Interviewer: The target is a hydrogenase maturation protease from Cyanobacteriota: MKTLVIGYGNTLRGDDGVGYRVAEAIETWDWANVEAYPCHQLTPDLAALLAEQDRVFFVDASQPQNPPSPLVLTRLDLKTAASPTFTGHHSTPMDLLILTQQLYGQSPLAYTLLLPTWAMGYGEDLSPIAERGMRQGLRWLQEWLLTSA

The starting design is a 65-residue minibinder: SFAEFIEALLDLKEKMREKAIAEGDPNPYNQEPVIVEVTQKGKGEEALLKIKARPGQLFIEFDND

Computed backbone of the complex, before any changes:
Amino acid sequence: MKTLVIGYGNTLRGDDGVGYRVAEAIETWDWANVEAYPCHQLTPDLAALLAEQDRVFFVDASQPQNPPSPLVLTRLDLKTAASPTFTGHHSTPMDLLILTQQLYGQSPLAYTLLLPTWAMGYGEDLSPIAERGMRQGLRWLQEWLLTSA
Amino acid sequence: SFAEFIEALLDLKEKMREKAIAEGDPNPYNQEPVIVEVTQKGKGEEALLKIKARPGQLFIEFDND
Repeated sequence: MKTLVIGYGNTLRGDDGVGYRVAEAIETWDWANVEAYPCHQLTPDLAALLAEQDRVFFVDASQPQNPPSPLVLTRLDLKTAASPTFTGHHSTPMDLLILTQQLYGQSPLAYTLLLPTWAMGYGEDLSPIAERGMRQGLRWLQEWLLTSA
Repeated sequence: SFAEFIEALLDLKEKMREKAIAEGDPNPYNQEPVIVEVTQKGKGEEALLKIKARPGQLFIEFDND
């Protein structure tokens, strides 16, 4: 199963970079059926890349909260999709799926994985909460991808 | 397998929502979540995790991490 992992967020804003960092870590796995794509934000041009995949995971930071969020996995359902909103500097995973279907007549199985965060101030460092969430997210995805052929 | 289990859990909650709609439930998304505890094995270690399942979503907590 050809799988894409898109991890996104601003690595200069603390925990907002946790999704990006997950994709960076997955790049080092060198698995033939898994492509990792770290980026700072989702853009409409990614629709072409999505069209080539059987499955996609969008890995992102959750909103900071107390107590910290659990990991949240969501399976995206294209049948319930609203019209996409493209503002030129932010697209949602659902927006990309809708666009992919419209342009290419197909779309992958798609999931979002939201990771816990605590602090989004200046800096590249992850908080202990986000670092733990990153490890948990990597462990979750690794087990899933290894067992799904 | 783990992957098959996760997909089955997601499908179960979708089927439970569909059944609630068919039975005339006015709030088919306002259901109690299904809670399961599983052991995940990876990198030679085991992690105990608690999964709270809702239609289309899993809330995943790792015990002892």

Designer: Every structure and every effect on binding here is computed by a predictive model, not measured.

Interviewer: The first round is Leu58Trp, in the binder's third strand. Leu58 shares a backbone hydrogen bond with target Leu73 and rests against Leu73 and Trp140. How does the substitution affect the bound state?

Designer: The modelled bound state is greatly destabilised, and the binder has no reliable placement. Tryptophan is probably too bulky for the space leucine fills. The starting design remains the incumbent, our best so far.

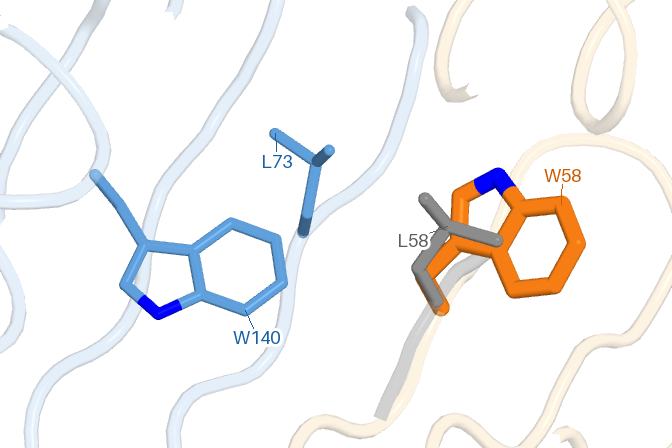
Leu58Trp beside target Leu73 and Trp140, with the old side chain in gray, the new one in orange and target residues in blue. In every panel, a dashed line is a polar contact in that particular model; the text follows the consensus of the predictions, so the two can differ.

Interviewer: In the binder's first helix, Glu7 forms a salt bridge with target Arg75 and a hydrogen bond with Tyr111. Does binding go down after Glu7Lys?

Designer: No, predicted binding stays about level. Lysine loses both interactions and only grazes Arg75. Since even a charge reversal is tolerated, those polar contacts seem to contribute little overall. Glu7 stays.

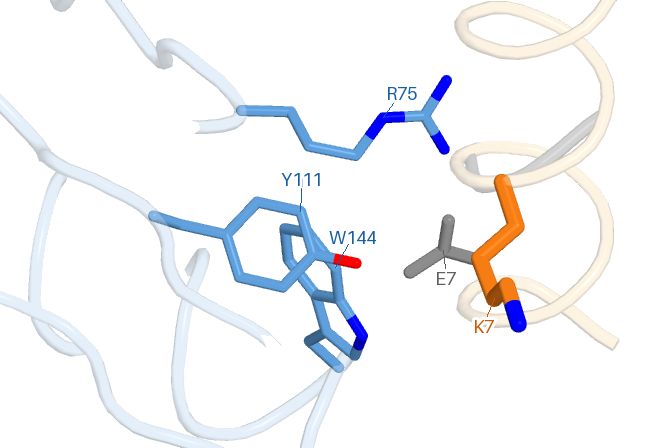
Glu7Lys with target Arg75, Tyr111 and Trp144.

Interviewer: A turn along that helix, Asp11 also forms a salt bridge with target Arg75. Where does Asp11Tyr fall: stronger binder, weaker binder or no change?

Designer: Essentially no change is predicted. Tyrosine finds no lasting contact, and binder Glu7 and Leu10 lose their interactions with Arg75 too. The salt bridges may be dispensable because water competes well for charged groups. The incumbent stands.

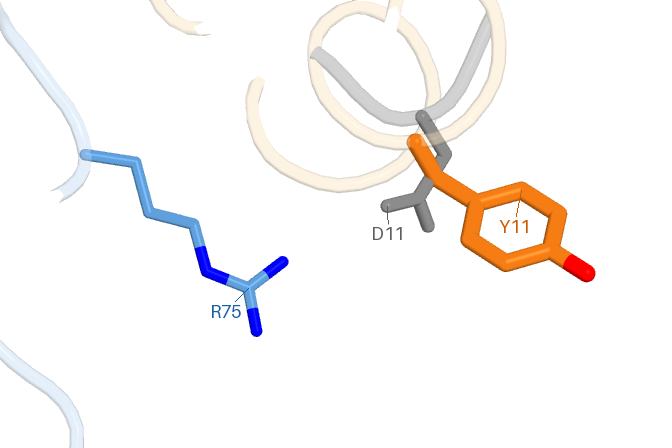
Asp11Tyr with target Arg75.

Interviewer: Gly42, in the binder's first strand, has no consistent contact with the target. Does Gly42Lys make a better or a worse binder?

Designer: Neither; the prediction is comparable, so it is not kept. Lysine lies against target Arg139, but any benefit from that packing may be offset by bringing two positive charges together.

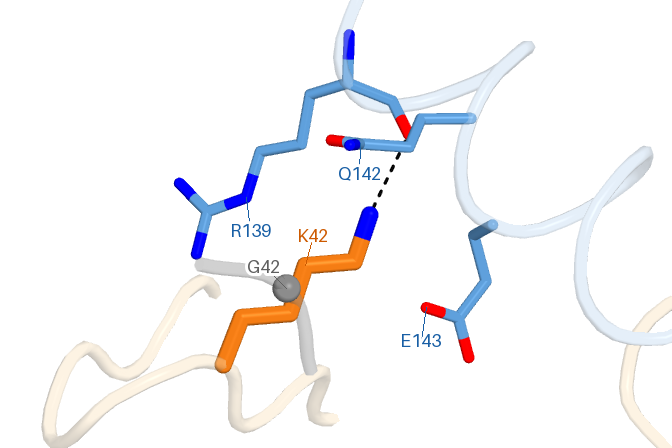
Gly42Lys with target Arg139, Gln142 and Glu143.

Interviewer: Back to binder Leu58, which sits against target Leu73 and Trp140. Is Leu58Phe expected to enhance or reduce affinity?

Designer: It is expected to reduce it sharply, and Leu58 stays. No trustworthy pose emerges from which to read new contacts. Phenylalanine is hydrophobic too, so I suspect the trouble is the size and shape of its rigid ring.

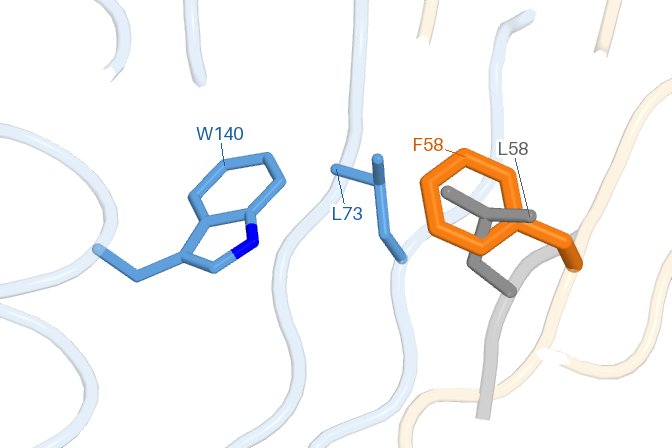
Leu58Phe with target Leu73 and Trp140.

Interviewer: Ile51, in the binder's second strand, also leans on target Trp140. What is the impact of Ile51Gln on the bound state?

Designer: It is severely destabilised in the prediction, with no dependable docking arrangement. The likely cost is replacing a hydrophobic partner for the tryptophan ring with an amide that needs hydrogen bonds. The incumbent keeps Ile51.

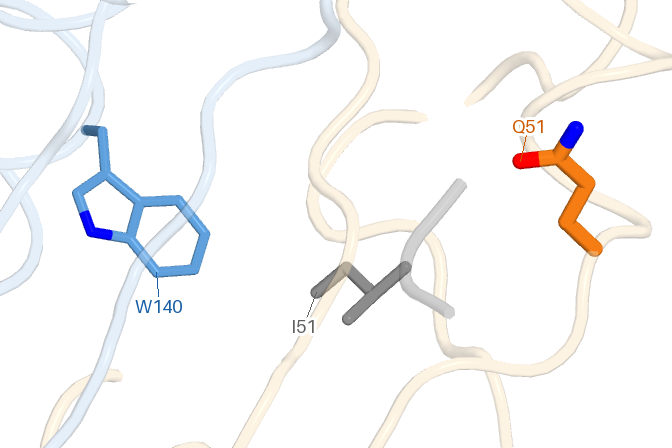
Ile51Gln near target Trp140, with the variant laid onto the earlier design's pose.

Interviewer: Leu10, in the binder's first helix, touches target Arg75. Does binding drop with Leu10Val?

Designer: No, it holds roughly level in the model. Valine still reaches Arg75, while binder Glu7 trades target Arg75 and Tyr111 for Arg55 and Trp144. Leucine's extra length apparently adds little, though the rearrangement could mask a loss. Valine is not carried forward.

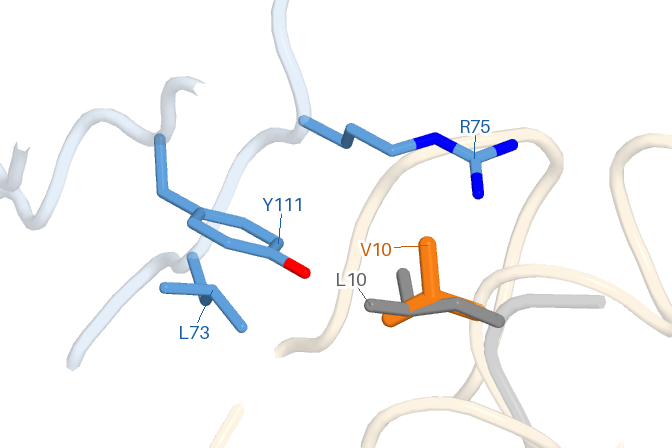
Leu10Val with target Leu73, Arg75 and Tyr111.

Interviewer: This round is Leu58Tyr, again replacing the binder leucine that meets target Leu73 and Trp140. Stronger, weaker or unchanged?

Designer: Much weaker, by prediction, so the incumbent holds. The binder again lacks a credible placement. Tryptophan, phenylalanine and tyrosine all fare alike, which suggests that an aromatic ring cannot fit here while the binder's strand pairs with the target's.

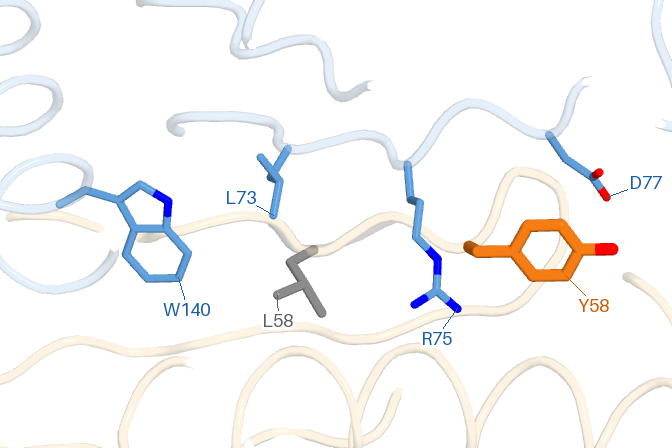
Leu58Tyr laid onto the earlier design's pose, with target Leu73, Arg75, Asp77 and Trp140.

Interviewer: Binder Gly42 still has no steady partner on the target. Is the binder better or worse with Gly42Leu?

Designer: Better, according to the model. Leucine settles against Arg139 and Gln142 on a target helix. Both have hydrocarbon stretches below their polar tips, and leucine plausibly covers these without the charge that lysine brings. This variant becomes the incumbent.

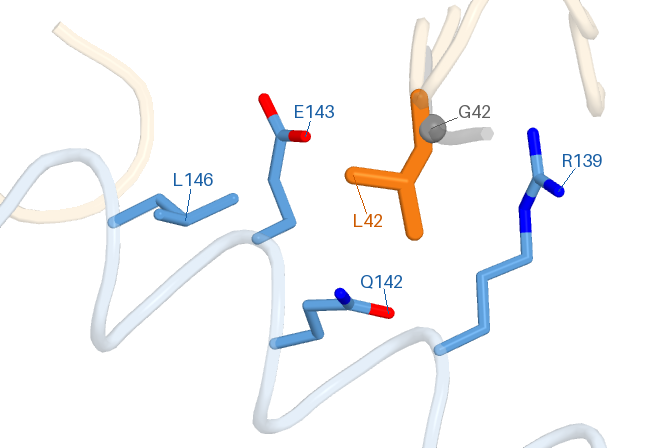
Gly42Leu with target Arg139, Gln142, Glu143 and Leu146.

Interviewer: On the same binder strand, Gln40 now hydrogen-bonds with target Arg139 and lies against both it and Glu143. Should Gln40Met raise or lower affinity?

Designer: It is expected to do neither. Methionine gives up those contacts for target Trp140, and binder Ala47 loses touch with Arg139. New hydrophobic packing may roughly repay the lost hydrogen bonds. Gln40 stays.

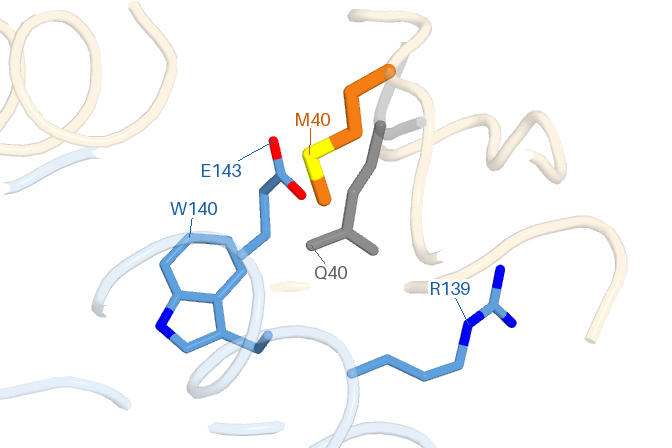
Gln40Met with target Arg139, Trp140 and Glu143.

Interviewer: Leu42Gln replaces the binder leucine lying on target Arg139 and Gln142. How would you characterise its effect on the bound state?

Designer: The computed bound state is about as stable as before. Glutamine still rests on Arg139 and adds a hydrogen bond to its backbone. I infer that an uncharged side chain reaching Arg139 matters more than strict hydrophobicity. The incumbent keeps Leu42.

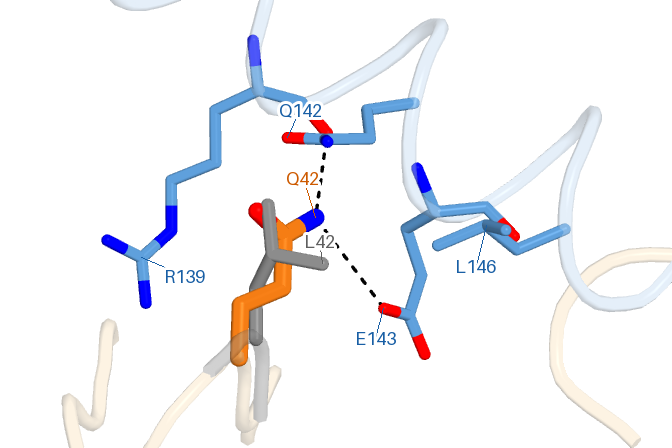
Leu42Gln with target Arg139, Gln142, Glu143 and Leu146.

Interviewer: Ile60, in the binder's third strand, pairs backbone to backbone with target Leu71 and contacts Leu71 and Trp140. Does binding fall after Ile60Phe?

Designer: Yes, predicted binding falls steeply, so Ile60 stays. Phenylalanine keeps those contacts and adds target Leu73, but other parts shift. Binder Ala3 and Glu7 gain packing, while binder Ile6 leaves target Trp140, Phe2 leaves Thr147, and Gln40 loses its bond to the Arg139 backbone. The ring may wedge the binder out of its seat, even as it touches more locally.

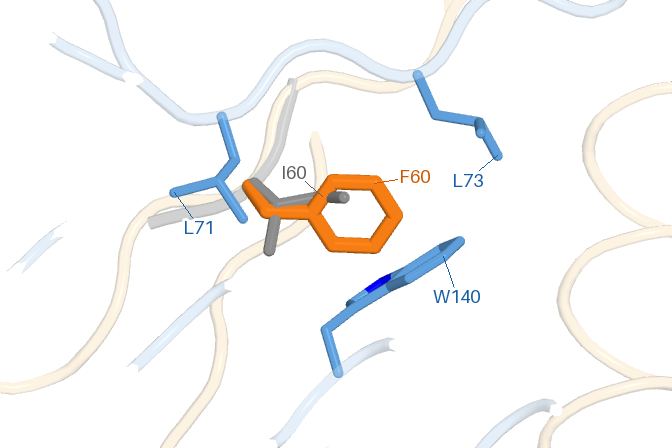
Ile60Phe with target Leu71, Leu73 and Trp140.

Interviewer: Asp11Leu replaces the binder aspartate that pairs with target Arg75. Would you class it as stronger, weaker or no change?

Designer: No real change in predicted binding, and it is set aside. Leucine only brushes Arg75, and binder Glu7 loses its salt bridge too. Meanwhile, binder Leu10 reaches target Tyr111, and binder Gln40 hydrogen-bonds to target Glu143. As with tyrosine, the charge at position 11 looks optional.

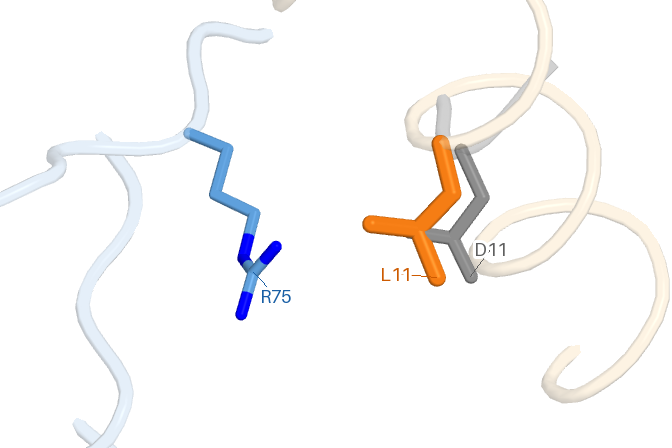
Asp11Leu with target Arg75.

Interviewer: Ala22, far along the binder's first helix, makes no regular contact with the target. Does Ala22Glu give a better or a worse binder?

Designer: Neither; the two are comparable in the model. Glutamate finds no partner either, probably because it is too far away. Binder Ile60 stops packing against target Leu71, which the local contacts don't explain. Ala22 stays.

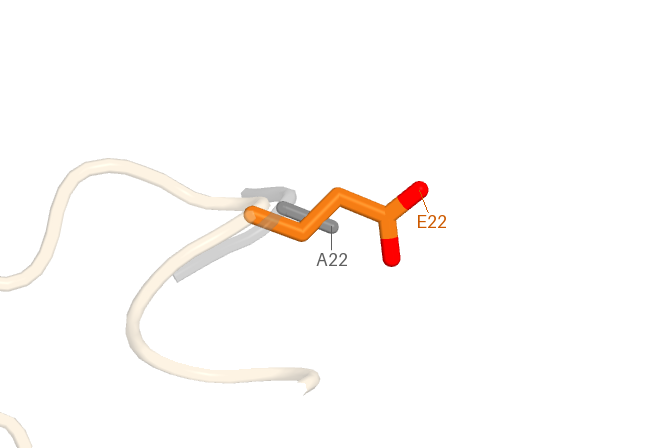
Ala22Glu, with no target residue near enough to be drawn.

Interviewer: Binder Leu10 rests on target Arg75. Is Leu10Phe expected to be affinity-enhancing or affinity-reducing?

Designer: It is expected to be enhancing. The ring spreads across target Leu73, Thr74, Arg75 and Tyr111, although binder Leu58 no longer packs against target Trp140, nor Ile60 against Leu71. There seems to be room here for a broad side chain to cover surface that leucine and valine leave open. Phe10 joins Leu42 in the incumbent.

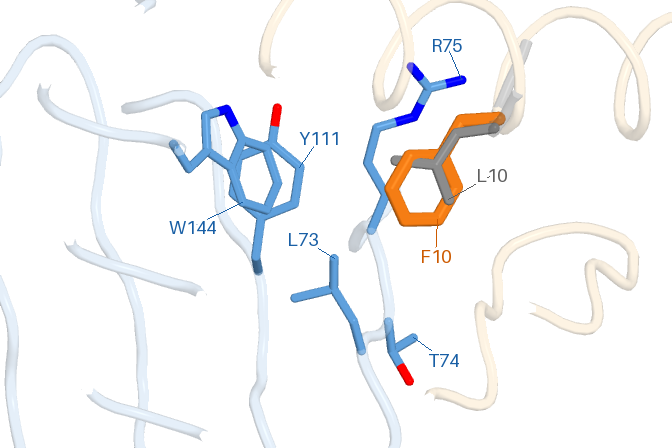
Leu10Phe with target Leu73, Thr74, Arg75, Tyr111 and Trp144.

Interviewer: Lys43, in a binder loop, only skims target Gln142. What does Lys43Ala do to the bound state?

Designer: The modelled bound state is stabilised, and Ala43 enters the incumbent. Alanine nestles against target Arg139 and Gln142, and its backbone hydrogen-bonds to Glu143. Binder Leu42 gains a backbone hydrogen bond to Arg139 and contact with Trp140 and Glu143, while binder Gln40 loses much of its hold on Arg139. Removing a long, positive side chain may let the loop sit closer to the target helix.

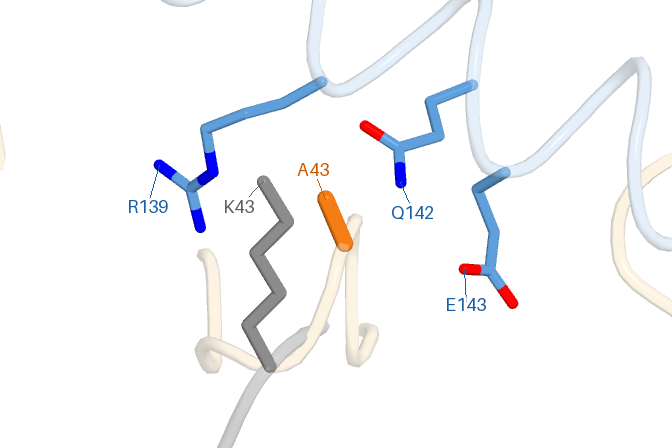
Lys43Ala with target Arg139, Gln142 and Glu143, the old binder laid onto the new pose.

Interviewer: Glu61, in the binder's third strand, has only glancing contact with target Pro70. Is Glu61Thr stronger, weaker or unchanged?

Designer: About unchanged, by prediction. Threonine hardly reaches Pro70 either. It generally suits strands, but this side chain seems too peripheral to matter, and Glu61 stays.

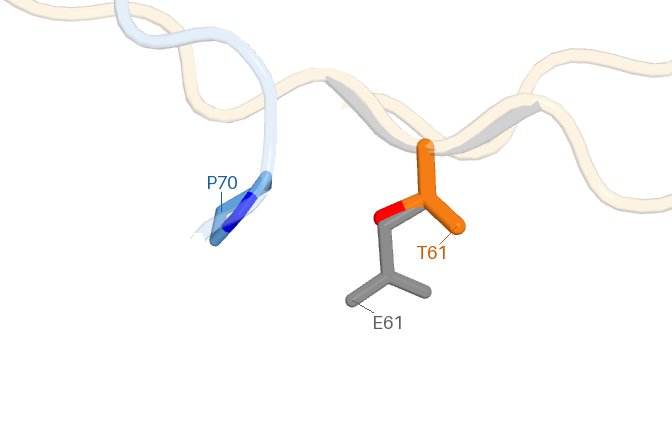
Glu61Thr with target Pro70.

Interviewer: Which design is best overall?

Designer: The one carrying Gly42Leu, Leu10Phe and Lys43Ala. It is predicted to bind far better than the starting design, and its interface is modelled with confidence. Its sequence is: SFAEFIEALFDLKEKMREKAIAEGDPNPYNQEPVIVEVTQKLAGEEALLKIKARPGQLFIEFDND

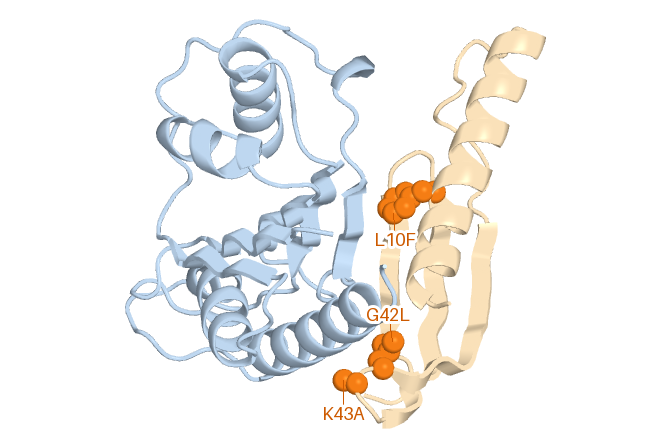
The whole final complex, with the target in pale blue, the binder in pale orange and the side chains that differ from the start as orange spheres.

Interviewer: What does this target want from a binder?

Designer: The predictions favor a paired strand beside a closely fitted hydrophobic core. Binder Gly56, Leu58 and Ile60 make backbone hydrogen bonds with target Arg75, Leu73 and Leu71. Binder Phe2, Ile6, Ile51 and Ile60 gather around target Trp140, with the first two also covering Trp144, though no substitution tests that pair.

They favor branched aliphatic side chains at binder positions 51, 58 and 60, and an aromatic ring at 10. Against the target helix around Arg139, they favor an uncharged residue at 42, leucine or glutamine, followed by a small alanine at 43. Positions 7, 11, 22, 40 and 61 tolerate the substitutions tried, and the salt bridges to target Arg75 appear to count for little.

The changes to avoid, on these predictions, are aromatic rings at 58, phenylalanine at 60 and a polar residue such as glutamine at 51.